# Changing a nanobody against a Burkholderiales transcriptional regulator

The starting design is a 121-residue nanobody (VHH) with no reliably predicted position on its target, a transcriptional regulator from Burkholderiales. The target sequence may represent just one domain of that protein.

Target: MINMSTQTSTFDAQGIPSGFGQRLKEERKRLKFSQESFATIGGVKRLAQLQYESEASTPTVRYLSAIGAAGVDLSYLLFGMKTQSGTISPEKQEQIESRAFEWVEECANARQDGKLSAEMRRFLYQMIKGVLIQIELGKYPANFDIDLLKTQQIASLGKG

Starting nanobody: QVQLVESGGGLVQAGGSLRLSCAASGRTLSDAVMGWFRQAPGKEREFVAVVSGNGDRKDYAHSVKGRFTISRDNAKNTVYLQMNSLKPEDTAVYYCAVFEVSSGFDGKTYWGQGTQVTVSS

Structure prediction before any mutation:
């Protein structure tokens, strides 16, 4: 039993992080979207948006990617940890991107069927790259356990 | 790859009107969601209006409902924002956005460089 406390995120039986719905609502309101406009950007109907905010259903990777592109802080949404912009040297950027690719391959190899869709690979790459940038900027703790996130990410996505 | 070119911004008196245009090039985006956002000095970028690919879903920020109208012309790959009854509070850089949420591998968002709208009292 080692390293039982690295982040405060928790997941329900469906793999949805605890508090996801409230953080989604907060991000929507911060960006000044209505439920209808946010749903439209995410490629879903208003009812689905309501269900995501109440945690009654699990959003898809496509939805998450779309709202992230619209400015939603996906790290805050999924992990409760806000991100901050900053400058990364080109050398560090290259190292981070290389590590993020390796991390996604490790996720694929950890799956029983050995497969991740291209859509899932791109999403995971963007998520872990964002985390590594935040560690480099000193915003996330240096001991942030990215491998524990692999276990949580796989359980969450594999149940959807 | 997609390029977005905004036009139609400028200086206008309060109560006046402007029409913004955003022409997209590179490929057809008839299934993409298109929208307008704005950023006033010292504030975060905020949503203004959005329209679905076929035009059947439109929505607006509360502050602009009844005054602004979004539309699109898929033959010209262009999205428009008709801004009426302009107020000094509408002063901002306006950005066109395209949200590609298609079934393909690359759900991407494209942003224009922005066009300044200034509403004098």
């Amino acid at each position: 039993m080692i390293n039982m406390s690295t982040q405060t995120s928790t997941f329900d039986a469906q793999g949805i992080p605890s508090g996801f719905g409230q953080r989604l609502k907060e991000e929507r309101k911060r960006l000044k979207f209505s439920q209808e406009s946010f749903a439209t950007i995410g490629g879903v109907k208003r009812l689905a948006q309501l269900q995501y905010e109440s945690e009654a259903s699990t959003p898809t990777v496509r939805y998450l990617s779309a709202i992230g592109a619209a400015g939603v802080d996906l790290s805050y949404l999924l992990f409760g940890m806000k991100t901050q912009s900053g400058t990364i040297s080109p050398e560090k950027q290259e190292q981070i991107e290389s590590r993020a690719f390796e991390w996604v391959e490790e996720c694929a190899n950890a799956r029983q069927d050995g497969k991740l869709s291209a859509e899932m690979r791109r999403f995971l790459y963007q998520m872990i790259k964002g985390v590594l940038i935040q560690i480099e900027l000193g915003k996330y703790p240096a001991n942030f356990d990215i491998d524990l996130l692999k276990t949580q990410q796989i359980a969450s996505l594999g149940k959807g | 790859q997609v390029q977005l070119v905004e036009s139609g911004g400028g200086l206008v008196q309060a109560g006046g009107s402007l029409r913004l245009s955003c022409a997209a090039s590179g490929r057809t985006l008839s299934d993409a969601v298109m929208g307008w956002f704005r950023q006033a000095p010292g504030k975060e970028r905020e949503f203004v209006a959005v329209v679905s690919g076929n035009g059947d879903r439109k929505d607006y920020a509360h502050s602009v409902k009844g005054r602004f109208t979004i539309s699109r012309d898929n033959a010209k790959n262009t999205v428009y924002l008709q801004m009426n009854s302009l107020k000094p509070e509408d002063t901002a850089v306006y950005y066109c956005a395209v949200f590609e949420v298609s079934s393909g591998f690359d759900g991407k968002t494209y942003w224009g460089q922005g066009t300044q709208v200034t509403v004098s009292s």

All structures and binding effects here are model predictions, so experiments might show something different. Residues are numbered sequentially along each chain, without an antibody numbering scheme.

## Step 1: V33A

The nanobody's V33, in CDR1, becomes alanine; without a settled starting pose, the valine has no assignable contacts. The variant is predicted to bind more tightly and becomes the current lead.

A defined pose emerges, with A33 resting against target I41. A methyl group may fit beside this isoleucine more easily than a branched valine does.

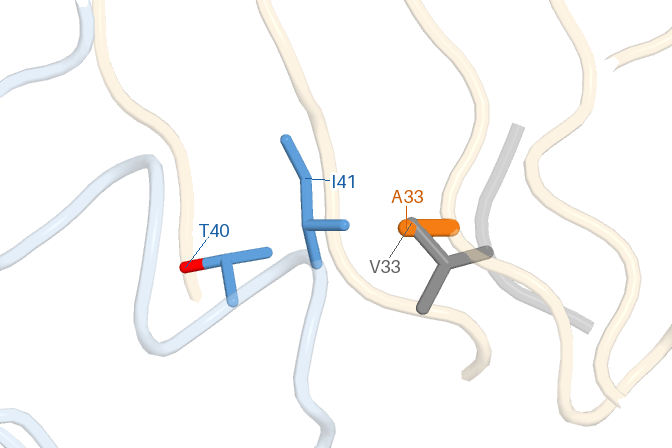
V33A is shown with the old side chain in gray, the new one in orange, and target T40 and I41 in blue. Dashes in these pictures mark polar contacts in a single prediction; the text counts only contacts that most of the models share.

## Step 2: E100V and G104P

Both changes fall in CDR3, where E100 grazes target A69 and G104 lightly touches target R122 and Q126. The pair is predicted to bind more weakly than the current lead and is dropped.

The pose becomes uncertain, leaving no contacts to interpret. Either losing the carboxylate or stiffening the loop could be responsible.

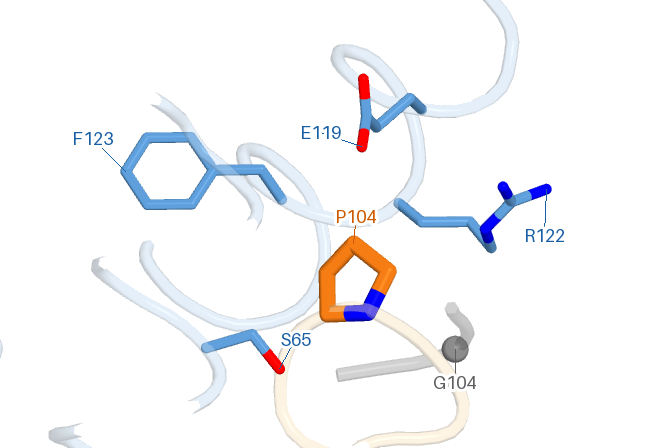
G104P is laid onto the earlier pose beside target S65, E119, R122 and F123.

## Step 3: S102T and F105M

In CDR3, the S102 backbone hydrogen-bonds to target S65, while F105 lies against target V61, S65, F123 and Q126. With threonine and methionine in their places, the nanobody is predicted to bind more weakly. The current lead stays.

No dependable pose remains. Flexible methionine may replace a flat ring poorly, although the branched threonine could also disturb the loop.

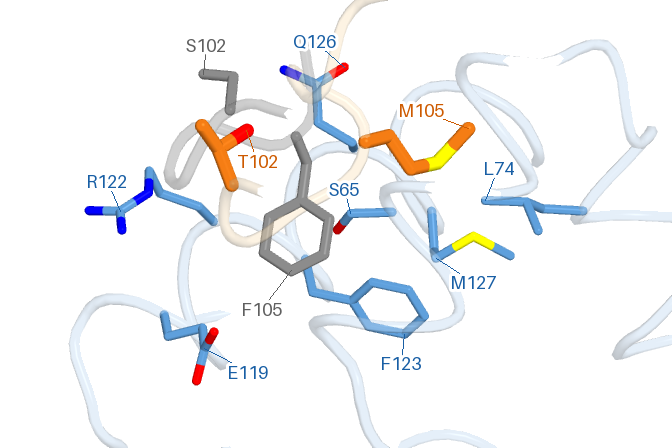
F105M and S102T appear with target residues including S65, L74, R122, F123 and Q126.

## Step 4: A33T and V101L

This step enlarges A33, which sits against target I41, and CDR3 residue V101, which brushes target R62, S65 and A66. The result is predicted to bind more weakly, so neither change is kept.

The variant cannot be placed reliably. Threonine branches like the original valine, which fits the idea of limited room at position 33, but the leucine may contribute too.

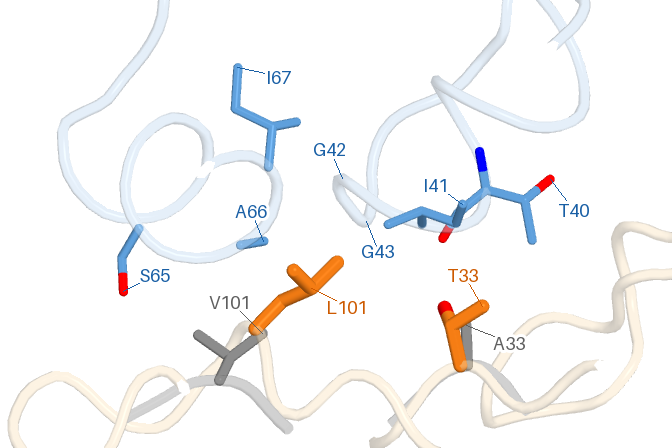
V101L and A33T are overlaid on the earlier pose near target T40, I41, S65 and A66.

## Step 5: R57H and K108Y

R57 in CDR2 hydrogen-bonds to target T40 and the backbone of target V44, and K108 in CDR3 just reaches target A69. Changed to histidine and tyrosine, they give a design predicted to bind far more weakly, which is set aside.

Its pose is unresolved. Histidine may be too short to reach the arginine's partners, though its effect cannot be separated from the tyrosine's.

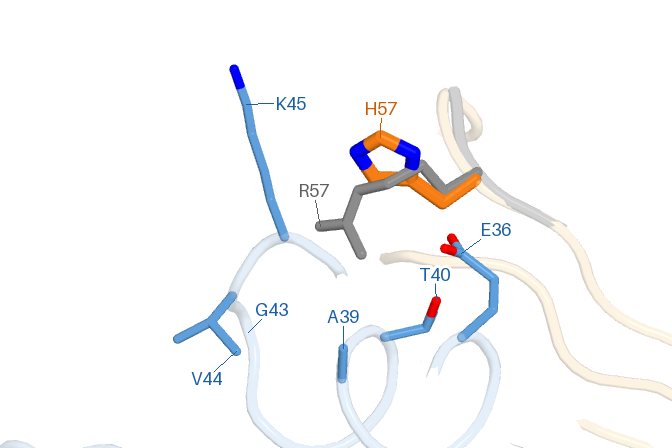
R57H is placed on the earlier pose near target E36, T40, G43, V44 and K45.

## Step 6: S52N and E100D

S52 in CDR2, in glancing contact with target T40, becomes asparagine, and E100, at the edge of target A69, shortens to aspartate. This design is predicted to bind more tightly, and both changes join V33A in the current lead.

The new residues touch the same partners just as lightly, and the hydrogen bond from the nanobody's S102 backbone to target S65 disappears. The contacts do not explain the gain, and neither change can be credited alone.

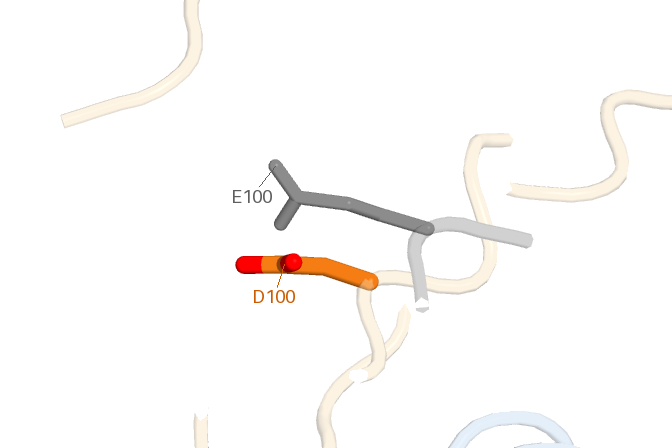
E100D is shown with no target residue near enough to draw.

## Step 7: R57L

The nanobody's R57 now lies along target K45 and still hydrogen-bonds to the V44 backbone. With leucine here, the design is predicted to bind far more tightly and takes over as the current lead.

L57 nestles against the target loop at G43 and V44. Nanobody N52 settles onto target T40, while D59 comes close to the like charge of target E36. Compact nonpolar packing probably suits this loop, and removing a positive charge beside K45 may also help. The arginine's hydrogen bond appears dispensable.

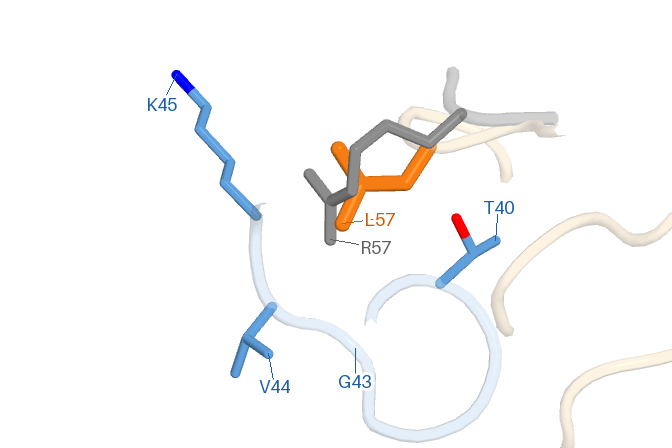
R57L is shown with target T40, G43, V44 and K45.

## Step 8: S102W and F105V

In the current lead, the S102 backbone hydrogen-bonds to target R122, and F105 sits among target L74, F123, Q126 and M127. Putting tryptophan at 102 and valine at 105 yields a variant predicted to bind more weakly. It is not carried forward.

W102 leans on R122, but V105 only skims target Q126 and K129, and nanobody D106 loses its packing against Q126. Valine is likely too small for the mostly hydrophobic patch, though the bulky tryptophan may also displace the loop.

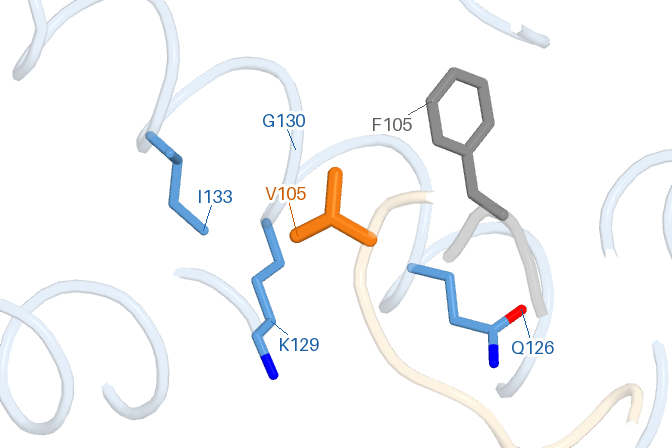
F105V is shown near target Q126, K129, G130 and I133, with the old binder laid onto the new pose.

## Step 9: V50I and N52H

Two CDR2 residues grow: V50, which contacts target S37 and T40, and N52, which also rests on T40. The nanobody is predicted to bind far more weakly, and the current lead stands.

The pose changes. I50 contacts T40, while H52 meets target E36, S37 and T40 and hydrogen-bonds to S37. Extra bulk against this helix may force a less favorable overall fit despite the new local contacts.

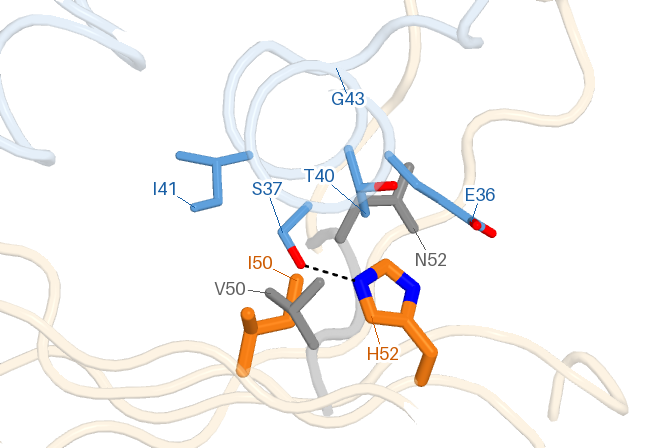
V50I and N52H appear beside target E36, S37, T40, I41 and G43.

## Step 10: S103E and T109W

S103 in CDR3 has marginal contact with target R122 and Q126. T109 holds the backbone of target A69 through hydrogen bonds from its own backbone and side chain. Replacing them with glutamate and tryptophan gives a design predicted to bind far more weakly, and both changes are discarded.

No clear pose emerges. Tryptophan lacks threonine's hydroxyl and may obstruct the backbone pairing, but the added negative charge could matter as well.

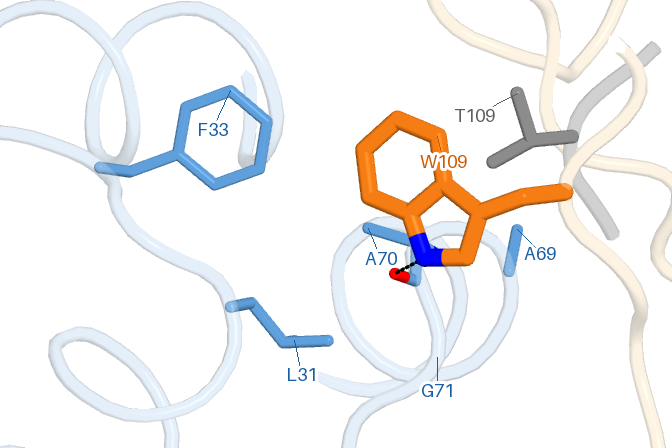
T109W is shown with target L31, F33, A69, A70 and G71.

## Step 11: F99S

F99 in CDR3, whose ring spans target I41, A69 and A70, becomes serine. The variant is predicted to bind far more weakly, so phenylalanine stays.

The nanobody no longer has a well-defined position. A small polar side chain presumably leaves this nonpolar surface uncovered.

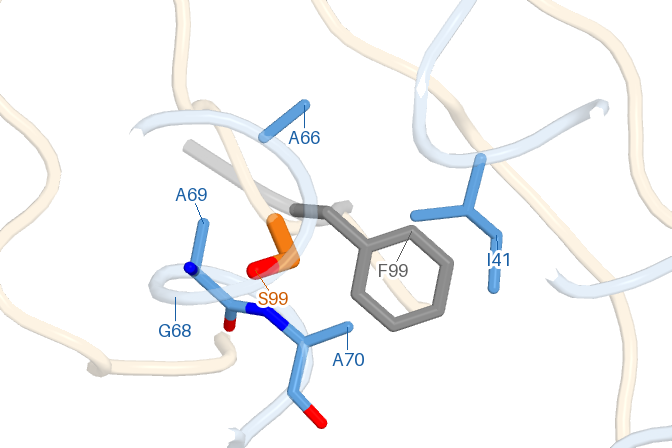
F99S is laid onto the earlier pose beside target I41, A66, G68, A69 and A70.

## Step 12: V51I and F99T

V51 in CDR2, which only grazes target T40, becomes isoleucine, while threonine replaces F99 over target I41, A69 and A70. Together they produce a nanobody predicted to bind far more weakly, and neither is retained.

The pose is again uncertain. Given the serine result, loss of the ring is the likelier cause, although V51I is not tested alone.

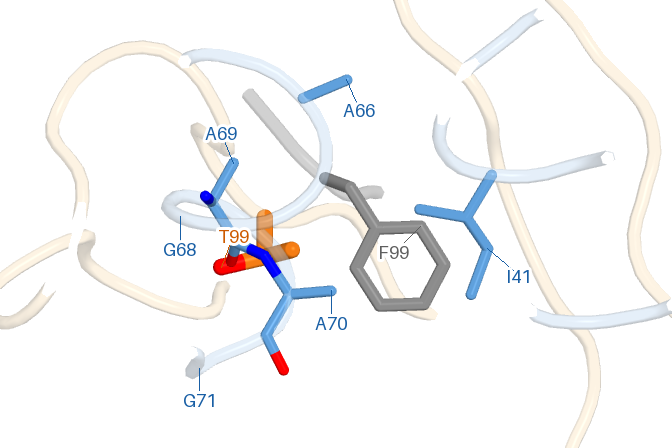
F99T is overlaid on the earlier pose near target I41, A66, A69 and A70.

## Step 13: F99I

Isoleucine, a branched hydrophobic residue, now replaces the nanobody's F99 against target I41, A69 and A70. Relative to the current lead, it is predicted to bind far more weakly and is dropped.

I99 reaches the same target residues, so the identity of its partners does not explain the loss. Hydrophobicity alone seems insufficient, and the size and flat shape of the ring may be what matters.

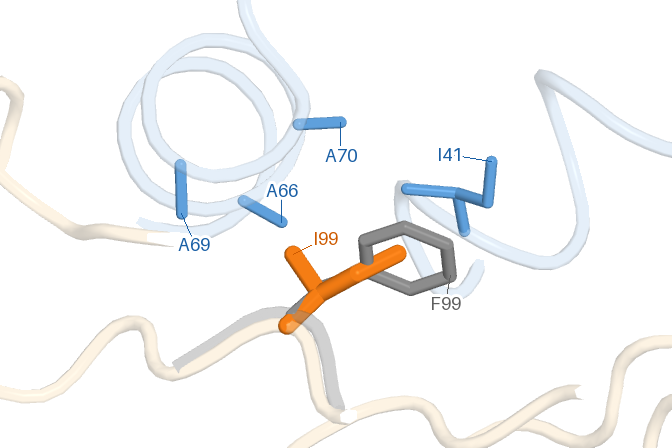
F99I appears with target I41, A66, A69 and A70.

## Step 14: G104P

Proline alone replaces G104, which at this point brushes target S65, R122 and F123. The variant is predicted to bind about as tightly as the current lead, which keeps its glycine.

P104 presses against target S65, G68 and Q126, and F105 gains contact with target L78. However, the nanobody loses the S102 hydrogen bond to R122, the D106 packing against Q126 and the T109 backbone pairing with A69. These gains and losses plausibly cancel. The result also points toward E100V as the problem in step 2, though that step began from a different design.

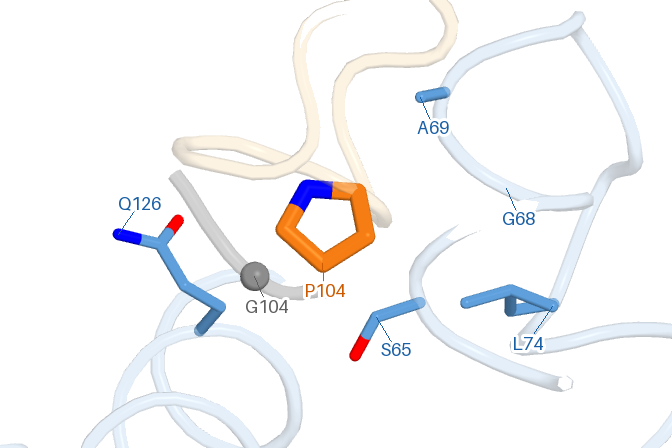
G104P is shown near target S65, G68, A69, L74 and Q126, with the old binder laid onto the new pose.

## Step 15: S102K

Lysine replaces the nanobody's S102, whose backbone hydrogen-bonds to target R122. This design is predicted to bind far more weakly, and serine is retained.

The nanobody adopts another pose, in which K102 forms salt bridges with target D145 and D147 and touches I146. A long, positive side chain may be poorly tolerated beside R122, and the new salt bridges apparently do not compensate for leaving the earlier pose.

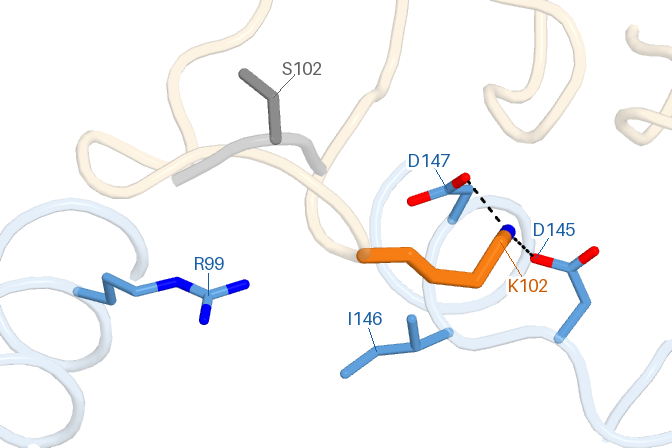
S102K is shown near target R99, D145, I146 and D147, with the old binder laid onto the new pose.

## The design with V33A, S52N, R57L and E100D

The best design overall is the one from step 7. It is predicted to bind far more tightly than the starting nanobody, with a confidently modelled interface.

Final nanobody: QVQLVESGGGLVQAGGSLRLSCAASGRTLSDAAMGWFRQAPGKEREFVAVVNGNGDLKDYAHSVKGRFTISRDNAKNTVYLQMNSLKPEDTAVYYCAVFDVSSGFDGKTYWGQGTQVTVSS

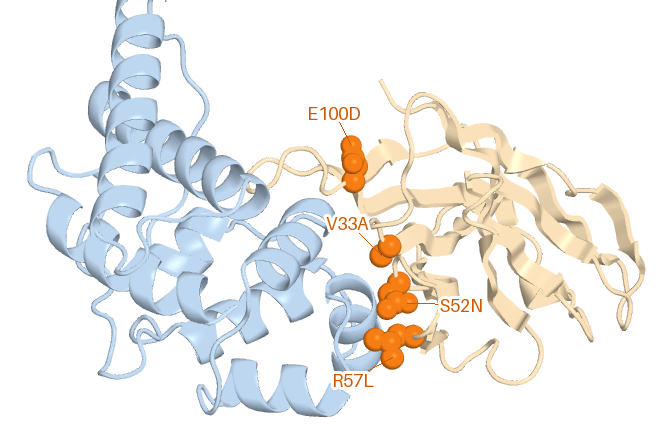
The whole final complex shows the target in pale blue, the nanobody in pale orange, and the side chains changed by V33A, S52N, R57L and E100D as orange spheres.

## What this target wants from a binder

The predictions favor aromatic side chains in CDR3 against the target's helices. The clearest case is F99 over target I41, A69 and A70, where even isoleucine falls far short. F105 covers target L74, F123, Q126 and M127, though its importance is inferred only from paired changes. Around these rings, V101 contacts target S65 and A66, D106 rests on target Q126, and S102 and T109 hydrogen-bond to target R122 and A69, respectively.

Along target residues 36 to 44, the predictions favor a small A33 against I41, modestly sized V50 and N52 against T40, and a nonpolar L57 on G43 and V44. N52 and D100 are supported only as a pair. Nanobody D59 hydrogen-bonds to the target S37 backbone despite the nearby charge of E36. The framework contributes too, with F37 on target F33, F47 on target S37, and E44 in a salt bridge with target K32, though none of these positions is varied.

The predictions argue against small polar or branched aliphatic residues at nanobody position 99, valine at 33, arginine at 57 and lysine at 102. With less certainty, they also discourage added bulk at 50 and 52, and tryptophan at 109 alongside glutamate at 103. They favor preserving the overall fit over gaining a hydrogen bond or salt bridge in a different pose.